# Designing a minibinder against sporulation initiation phosphotransferase F

The target is sporulation initiation phosphotransferase F from Burkholderiaceae.

Target sequence: MTKRVLIADDDDDALSCLANLLTGLGHQVAQASSGVQALDVARQFAPEVVILDLGMSPMDGLSAARALRALPEGPAMLLVALTGWGQPQHHAMTQEAGFDIHLVKPVSIDQLGFILSMTQP

Starting binder sequence: MSEREELEERMRKLRERLRNGGREFEARSRYSGPEERREWRRDMKEFFHEYMDEMEELEEELREL

A model of the two together, with the target as the first chain:
């Protein structure tokens, strides 16, 4: 089932790679390079799933999550935090900011498939 | 079967359980009531967190070999 997925990462190569993977799985993907841009894109794209890479800036990602939750559609969004292996996981901070799921890179197709099934059509 | 091979087998089976669970939860996503949707999403999150915890434990055991 096709989902609207917004991904945010300041690493263009990582962003393109994840976007290609999700598009190949049959989803609509919007991209952003910052938390601020992610919020702007979300207002128009109305994503069902938002994946924010906290490696770009943890405070930017946490602030973006709070802002996304404040949107009218925000409570229904599935917010996913993505961090690098060996980085602090920030579970308490991501939970307080409104993230539903916290993933550590590298992200597998199996994990993405399961996460995308958490949204309702 | 060596200890490494046994751990790798358990990890493969755990990934298979994630795929099967995802399909099962997706099939149930058509429930209509708001309370049923909240419980469904909660159950999915708990299932996924259990998967991540189990996988982390297996990966740690594998590193110790």
């Amino acid at each position: 089932m096709t989902k609207r997925v917004l991904i945010a990462d300041d690493d263009d190569d990582a962003l393109s790679c994840l976007a290609n993977l999700l598009t190949g799985l049959g989803h609509q993907v919007a991209q952003a390079s910052s938390g601020v841009q992610a919020l702007d894109v979300a207002r128009q794209f109305a994503p069902e799933v938002v994946i924010l890479d906290l490696g770009m800036s943890p405070m930017d990602g946490l602030s973006a999550a709070r802002a996304l939750r404040a949107l009218p559609e925000g409570p229904a969004m599935l917010l996913v935090a993505l961090t690098g292996w060996g980085q602090p996981q920030h579970h308490a901070m991501t939970q307080e900011a409104g993230f539903d799921i916290h993933l550590v890179k590298p992200v597998s197709i199996d994990q993405l498939g399961f996460i995308l099934s958490m949204t309702q059509p | 079967m060596s200890e490494r091979e046994e751990l790798e087998e358990r990890m493969r089976k755990l990934r298979e359980r994630l795929r099967n669970g995802g399909r099962e939860f997706e099939a149930r996503s058509r429930y209509s009531g708001p309370e049923e949707r909240r419980e469904w999403r909660r159950d999915m999150k708990e299932f996924f967190h259990e998967y991540m915890d189990e996988m982390e434990e297996l990966e740690e055991e594998l590193r110790e070999l």

Every structure and outcome here is a computed prediction, and none has been checked by experiment.

## Around target Asp110, Phe114 and Ser117

Is the p.Glu26Leu variant predicted to be a poorer binder than the starting design? Yes, a poorer one. Glu26, in the binder's first helix, only grazes target Ser117, and with leucine there the complex cannot be modelled with confidence. So faint a contact does not explain the loss, and the starting design remains the current lead.

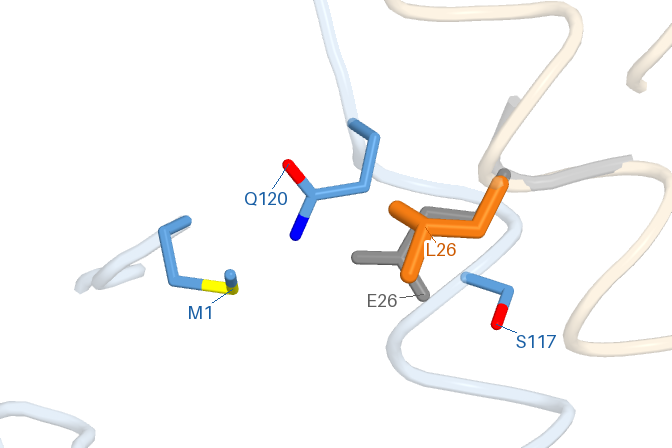
The p.Glu26Leu site with target Met1, Ser117 and Gln120, showing the old side chain in gray, the new one in orange and target residues in blue. The close-ups each come from a single predicted structure, whose polar contacts are dashed; the text goes by what most predictions agree on, which may be fewer bonds.

After p.Arg15Asp + p.Lys45Ile + p.Glu59Gln, how well is this binder expected to bind? Probably far better than before. In the second helix, Lys45 gives up a salt bridge to target Asp100, and isoleucine settles against target Ile101 and Met118. Binder Tyr51 also gains a hydrogen bond to target Gln111. Asp15 brings a like charge near target Asp110, normally a liability, while position 59 makes no lasting contact either way. The new hydrophobic packing is a plausible cause, though this trial cannot separate the mutations. All three enter the current lead.

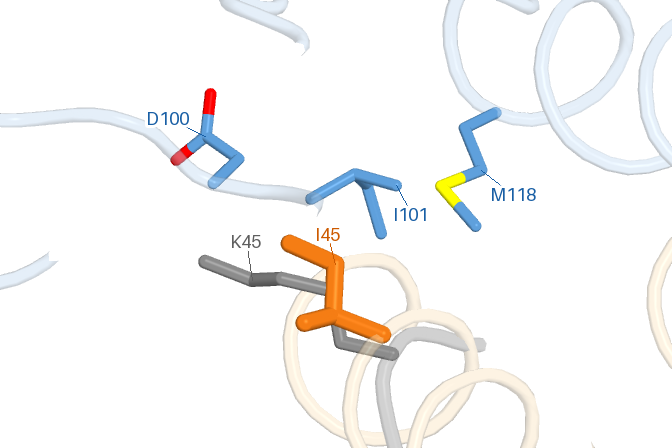
The p.Lys45Ile site with target Asp100, Ile101 and Met118.

Does p.Gly22Gln strengthen the binder's predicted hold on the target? Yes, it does. Glycine, having no side chain, only brushes target Phe114, whereas glutamine reaches from the first helix to lie against it. Glutamine also suits a helix better, so both packing and stability may contribute. The mutation is carried forward.

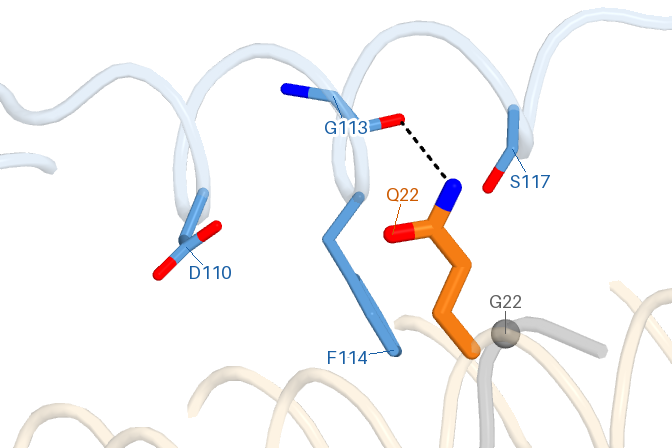
The p.Gly22Gln site with target Asp110, Gly113, Phe114 and Ser117.

## The hydrophobic center and its borders

Does p.Met44Ala compromise recognition of the target? Yes, recognition is predicted to suffer. Met44, in the binder's second helix, spans target Phe114, Ser117 and Met118. Alanine still meets Phe114 and Met118 but loses Ser117, which binder Glu26 now contacts. A lone methyl group probably leaves this site underfilled, and Met44 stays.

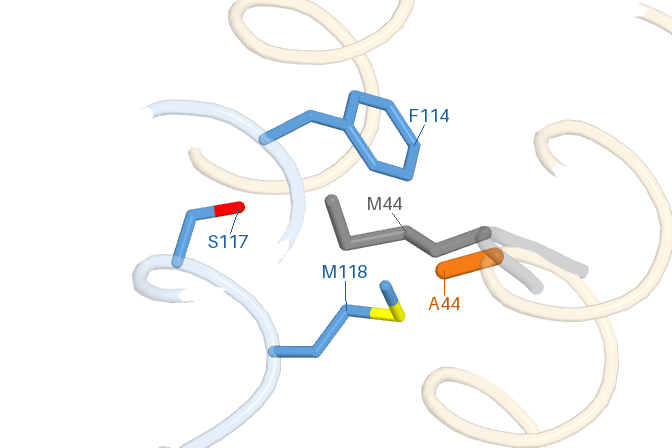
The p.Met44Ala site with target Phe114, Ser117 and Met118.

Assume p.Phe47Leu + p.Tyr51Ser + p.Glu60Val are introduced: is binding predicted to drop? Yes, steeply. In the current lead's second helix, Phe47 rests against target Phe114, Tyr51 hydrogen-bonds to target Gln111, and Glu60 touches target Trp85. The variant has no reliable bound arrangement to inspect. Removing two aromatic rings may undercut the interface, but no single mutation can be blamed, and none is kept.

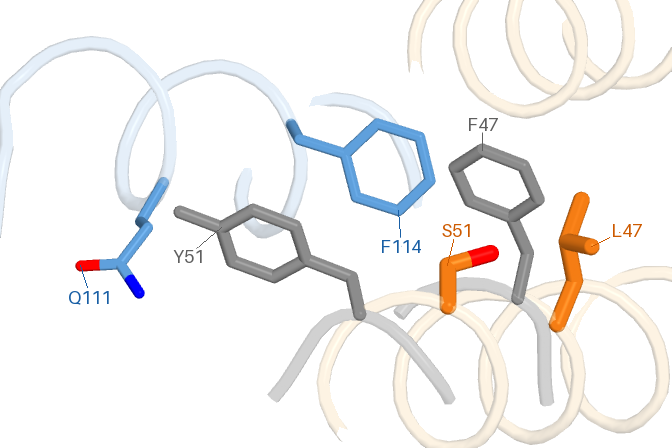
The p.Phe47Leu + p.Tyr51Ser sites with target Gln111 and Phe114.

Relative to the current lead, is p.Met44Trp + p.His49Arg + p.Gln59Phe predicted to bind more tightly or more loosely? Much more loosely. Trp44 reaches target Leu78 and Ile115 but leaves Ser117, and Phe59 leans on target Trp85. Arg49 retains the hydrogen bond to the target's Asp100 backbone while losing its Ile101 contact. Meanwhile, binder Ile45 slips off target Ile101, and binder Phe48 off target Gln111 and Met118. The added bulk may displace well-seated neighbors. The set is dropped.

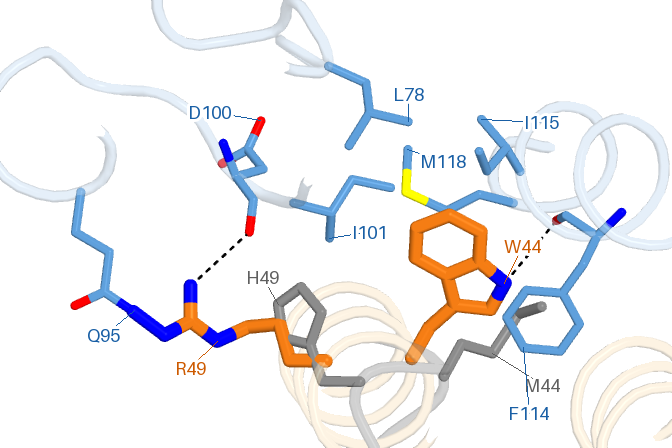
The p.Met44Trp + p.His49Arg sites with target Leu78, Asp100, Ile101, Phe114, Ile115 and Met118.

Is the p.Met44Phe variant a poorer binder than the current lead? No, it is predicted to be equivalent. Phenylalanine keeps methionine's partners and adds target Ile115. Among other shifts, binder Ile45 gains target Leu78, but both it and binder Phe48 lose target Met118. The gains and losses seem to cancel, so Met44 remains.

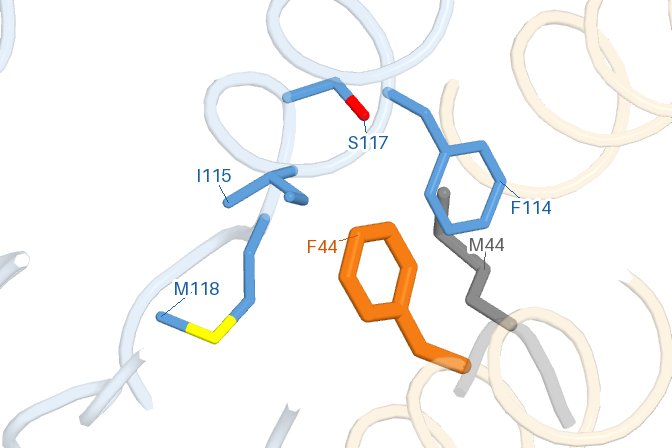
The p.Met44Phe site with target Phe114, Ile115, Ser117 and Met118.

## Polar contacts at target Asp110 and Gln111

After p.Arg19His + p.Tyr51Phe + p.Gln59Arg, how well is the binder expected to bind? Probably less well than before. In the first helix, His19 exchanges arginine's salt bridge with target Asp110 for a hydrogen bond. Phe51 still touches target Gln111 but lacks the hydroxyl needed to bond to it. Arg59 gains a hydrogen bond to the target's Pro106 backbone, which apparently does not make up for these losses and others, including binder Phe25 leaving target Phe114. The current lead stands.

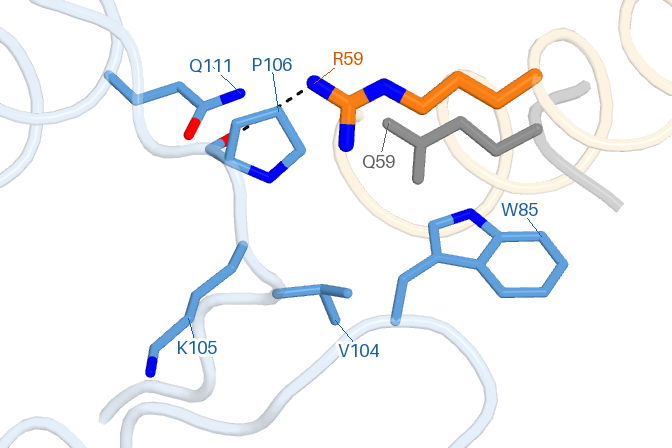
The p.Gln59Arg site with target Trp85, Val104, Lys105, Pro106 and Gln111.

Does p.Arg38Ser + p.Tyr51Thr + p.Arg63Met strengthen the modelled hold on the target? No, it weakens it. Position 38 has no persistent target contact before or after, and Met63, near the binder's end, touches target Trp85 as arginine does. The clearest change is Thr51, which appears too short to reach target Gln111. That makes it the leading suspect, although it is not tested alone. None of the three is adopted.

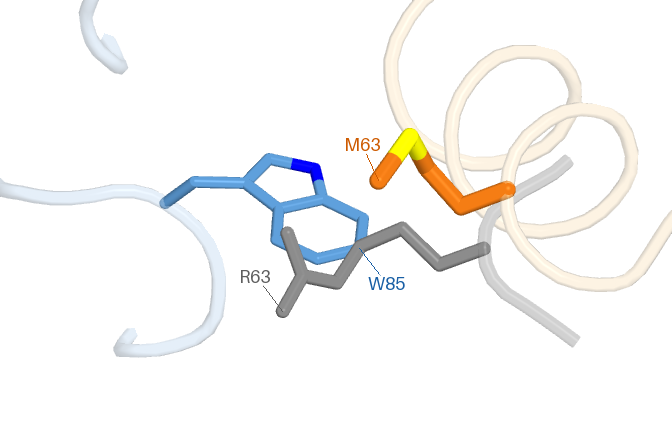
The p.Arg63Met site with target Trp85.

## The face from target Ile101 to Met118

Does p.Met44Ser + p.Phe47Ile + p.Gln59Lys compromise recognition? Yes, severely, according to the prediction. Ser44 loses target Ser117 and places a small polar group against target Phe114 and Met118. Ile47 only skims Phe114, and Lys59 swaps a faint contact with target Trp85 for one with Pro106. Thinner coverage of the hydrophobic surface would agree with the alanine trial at position 44. The set is discarded.

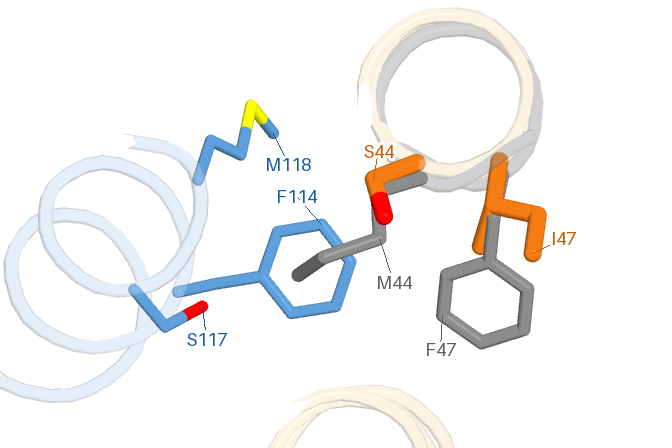
The p.Met44Ser + p.Phe47Ile sites with target Phe114, Ser117 and Met118.

Suppose p.Phe48Tyr is introduced: is binding predicted to drop? Yes, it is. Binder Phe48 nestles among target Ile101, Leu103, Gln111, Phe114, Ile115 and Met118. Tyrosine loses Leu103, as does binder Met52, despite a new hydrogen bond from binder Gln22 to the target's Phe114 backbone. The extra hydroxyl probably fits poorly in this largely nonpolar pocket, and Phe48 is retained.

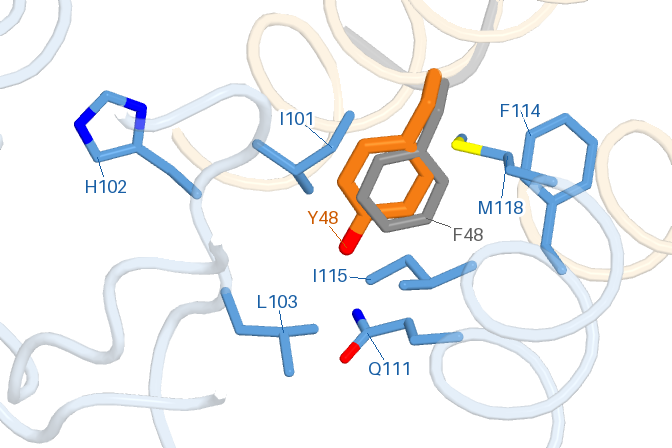
The p.Phe48Tyr site with target Ile101, His102, Leu103, Gln111, Phe114, Ile115 and Met118.

Against the current lead, is p.Trp40Arg + p.Met44Phe a tighter or a looser binder in the model? Far looser. Trp40, in the second helix, lies against target Met118, while arginine finds no stable partner. Phe44 now contacts only target Phe114 and Met118. Since p.Met44Phe alone is neutral, the cost seems to come from Arg40 or its pairing with Phe44. Neither is kept.

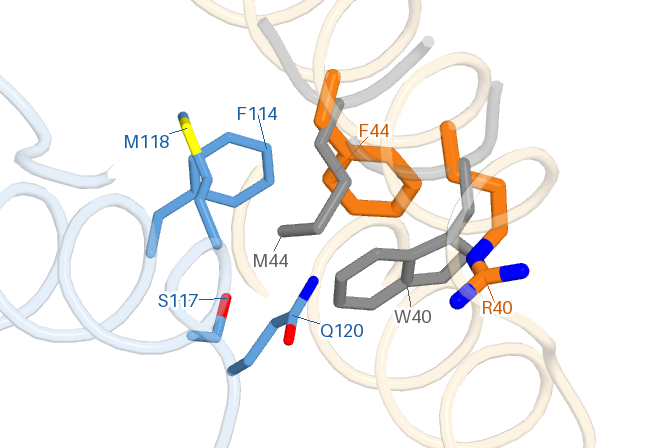
The p.Trp40Arg + p.Met44Phe sites with target Phe114, Ser117, Met118 and Gln120.

Is p.Arg19Ser + p.Ile45Tyr predicted to make a poorer binder than the current lead? Yes, a much poorer one. Ser19 cannot form the salt bridge and scarcely reaches target Asp110. Tyr45 keeps isoleucine's partners, target Ile101 and Met118, but binder Trp40 and Phe48 both lose Met118. The missing charge, crowding by the ring, or both could be responsible. Arg19 and Ile45 stay.

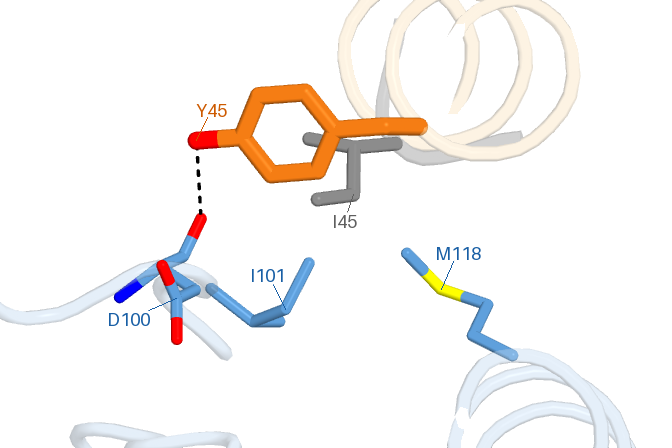
The p.Ile45Tyr site with target Asp100, Ile101 and Met118.

## The target's C-terminal tail and the binder's outer positions

After p.Trp40Gln + p.His49Asn, how well is the binder expected to bind? Probably better than before. Asn49 preserves histidine's hydrogen bond to the target's Asp100 backbone and its contact with Ile101. Gln40 leaves target Met118 and lightly touches Thr119. Nearby, binder Arg37 gains a backbone hydrogen bond to target Thr119, while binder Arg38 and Arg41 meet target Pro121 and Leu78, respectively.

This end of the second helix may be seating more comfortably, though neither mutation is isolated. The result also suggests that losing tryptophan does not by itself explain the Arg40 trial. Both mutations join the current lead.

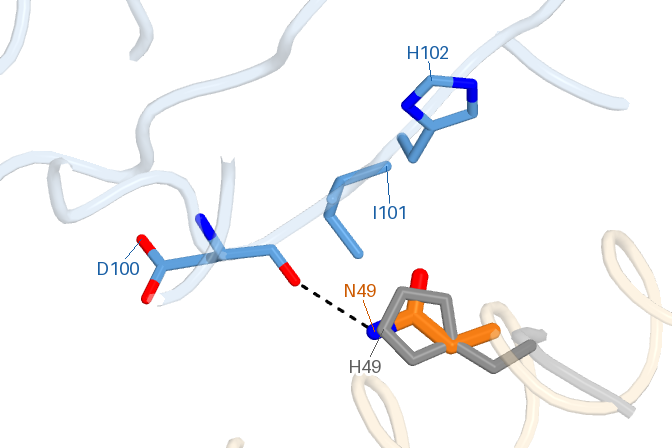
The p.His49Asn site with target Asp100, Ile101 and His102.

Does p.Glu8Leu + p.Ser29Ala strengthen the predicted hold? No, binding stays roughly where it is. Position 8 in the first helix does not engage the target with either side chain, and Ala29 gives up only a glancing touch on target Thr119. Little changes at the interface, and the pair is not adopted.

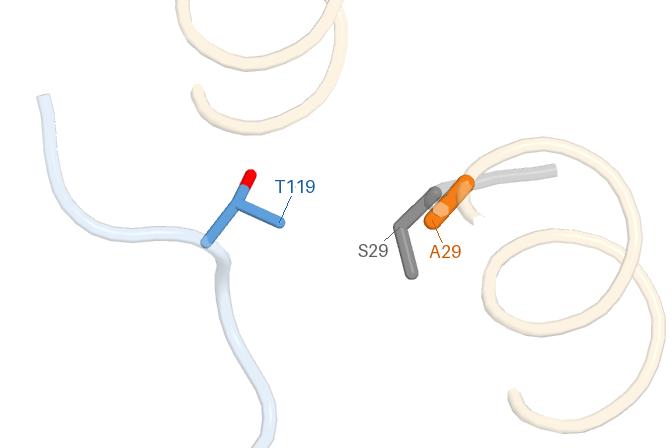
The p.Ser29Ala site with target Thr119.

Does p.Glu8Leu alone compromise recognition? No, recognition is predicted to be unaffected. Leucine, like glutamate, stays out of contact with the target. Together with the previous trial, this suggests that p.Ser29Ala is also neutral. Glu8 remains.

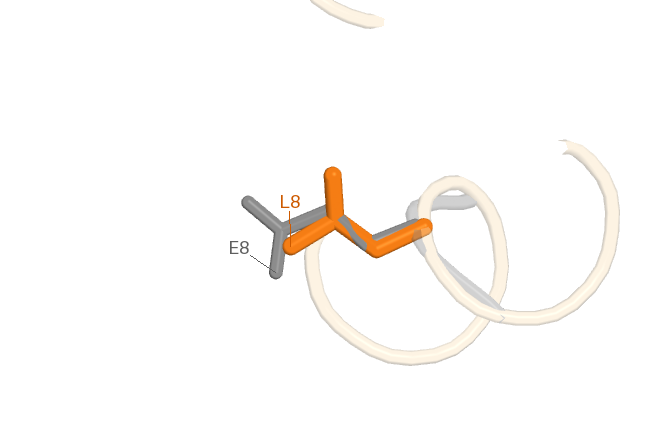
The p.Glu8Leu site, with no target residue near enough to be drawn.

If p.Phe47Trp is introduced, is binding predicted to drop? Yes, it is expected to fall. Either ring contacts target Phe114, and with tryptophan, binder Met44 and Phe48 regain target Ser117 and Met118, respectively. However, binder Gln22 loses target Ser117, binder Arg37 its bond to target Thr119, and binder Arg41 its contact with target Pro121. The larger ring may shift the binder away from the tail, and Phe47 stays.

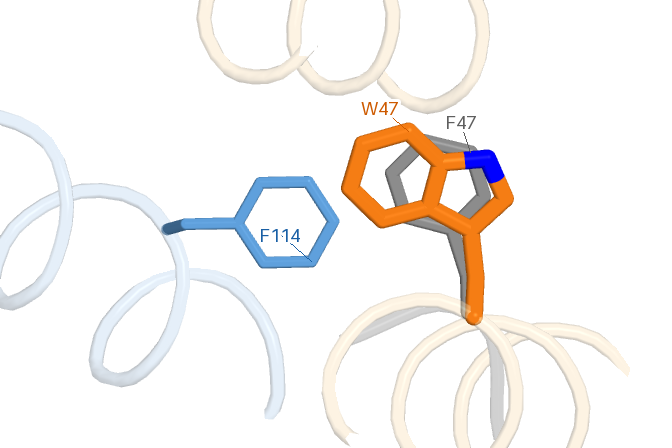
The p.Phe47Trp site with target Phe114.

Compared with the current lead, is p.Ser2Thr + p.Arg37Leu predicted to bind more tightly or more loosely? Neither: the modelled affinity is about the same. Position 2, at the binder's N-terminus, stays clear of the target. Leu37 keeps both the contact and the hydrogen bond with target Thr119, which makes sense because a backbone bond does not need arginine's side chain. The current lead is unchanged.

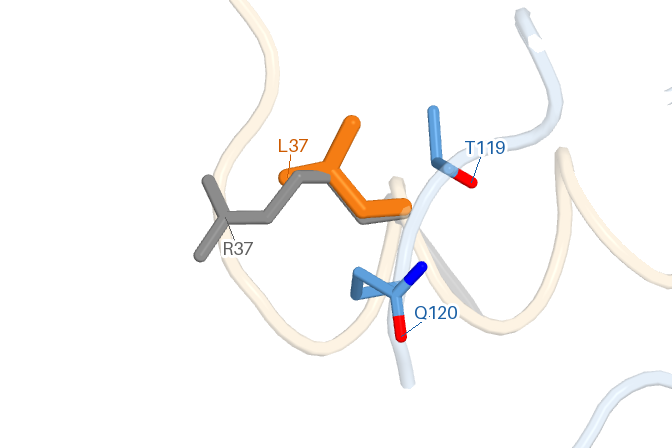
The p.Arg37Leu site with target Thr119 and Gln120.

## What the target wants

The best design carries p.Arg15Asp + p.Gly22Gln + p.Trp40Gln + p.Lys45Ile + p.His49Asn + p.Glu59Gln. It is predicted to bind far better than the starting design, with a confidently modelled interface.

Final binder sequence: MSEREELEERMRKLDERLRNGQREFEARSRYSGPEERREQRRDMIEFFNEYMDEMEELQEELREL

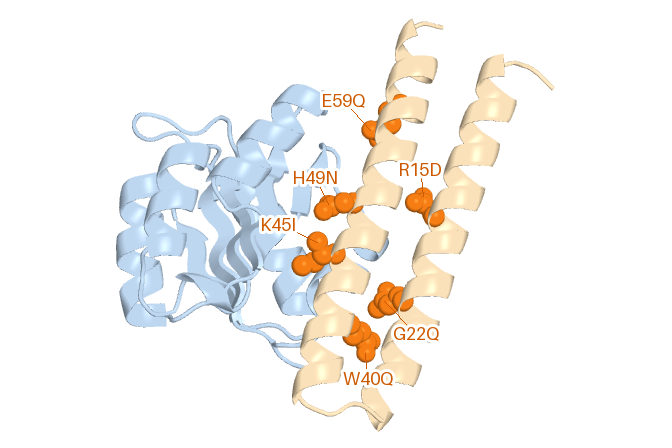
The whole final complex, with the target in pale blue, the binder in pale orange and side chains that differ from the start as orange spheres.

The predictions favor closely fitted hydrophobic side chains over target Ile101, Leu103, Phe114, Ile115 and Met118. On the binder, that means phenylalanine at 47 and 48, methionine or phenylalanine at 44, and isoleucine at 45, supported by Leu18, Phe25 and Met52. Glutamine at binder position 22 extends the coverage of target Phe114.

Around this center, the favored designs keep binder Arg19 paired with target Asp110, Tyr51 bonded to target Gln111, and Asn49 bonded to the target's Asp100 backbone. They also retain binder Glu26, and the best has Gln40 beside the target's tail. Support for positions 19, 40, 45, 49 and 51 comes from combined mutations and is less certain. Binder positions 2, 8, 29 and 37 tolerate the substitutions tried.

The predictions argue against leucine at binder position 26, a small residue at 44, tryptophan at 47, a hydroxyl on the ring at 48 and, more tentatively, arginine at 40. Added bulk deserves particular caution, since a larger side chain can gain contacts of its own while its neighbors lose theirs.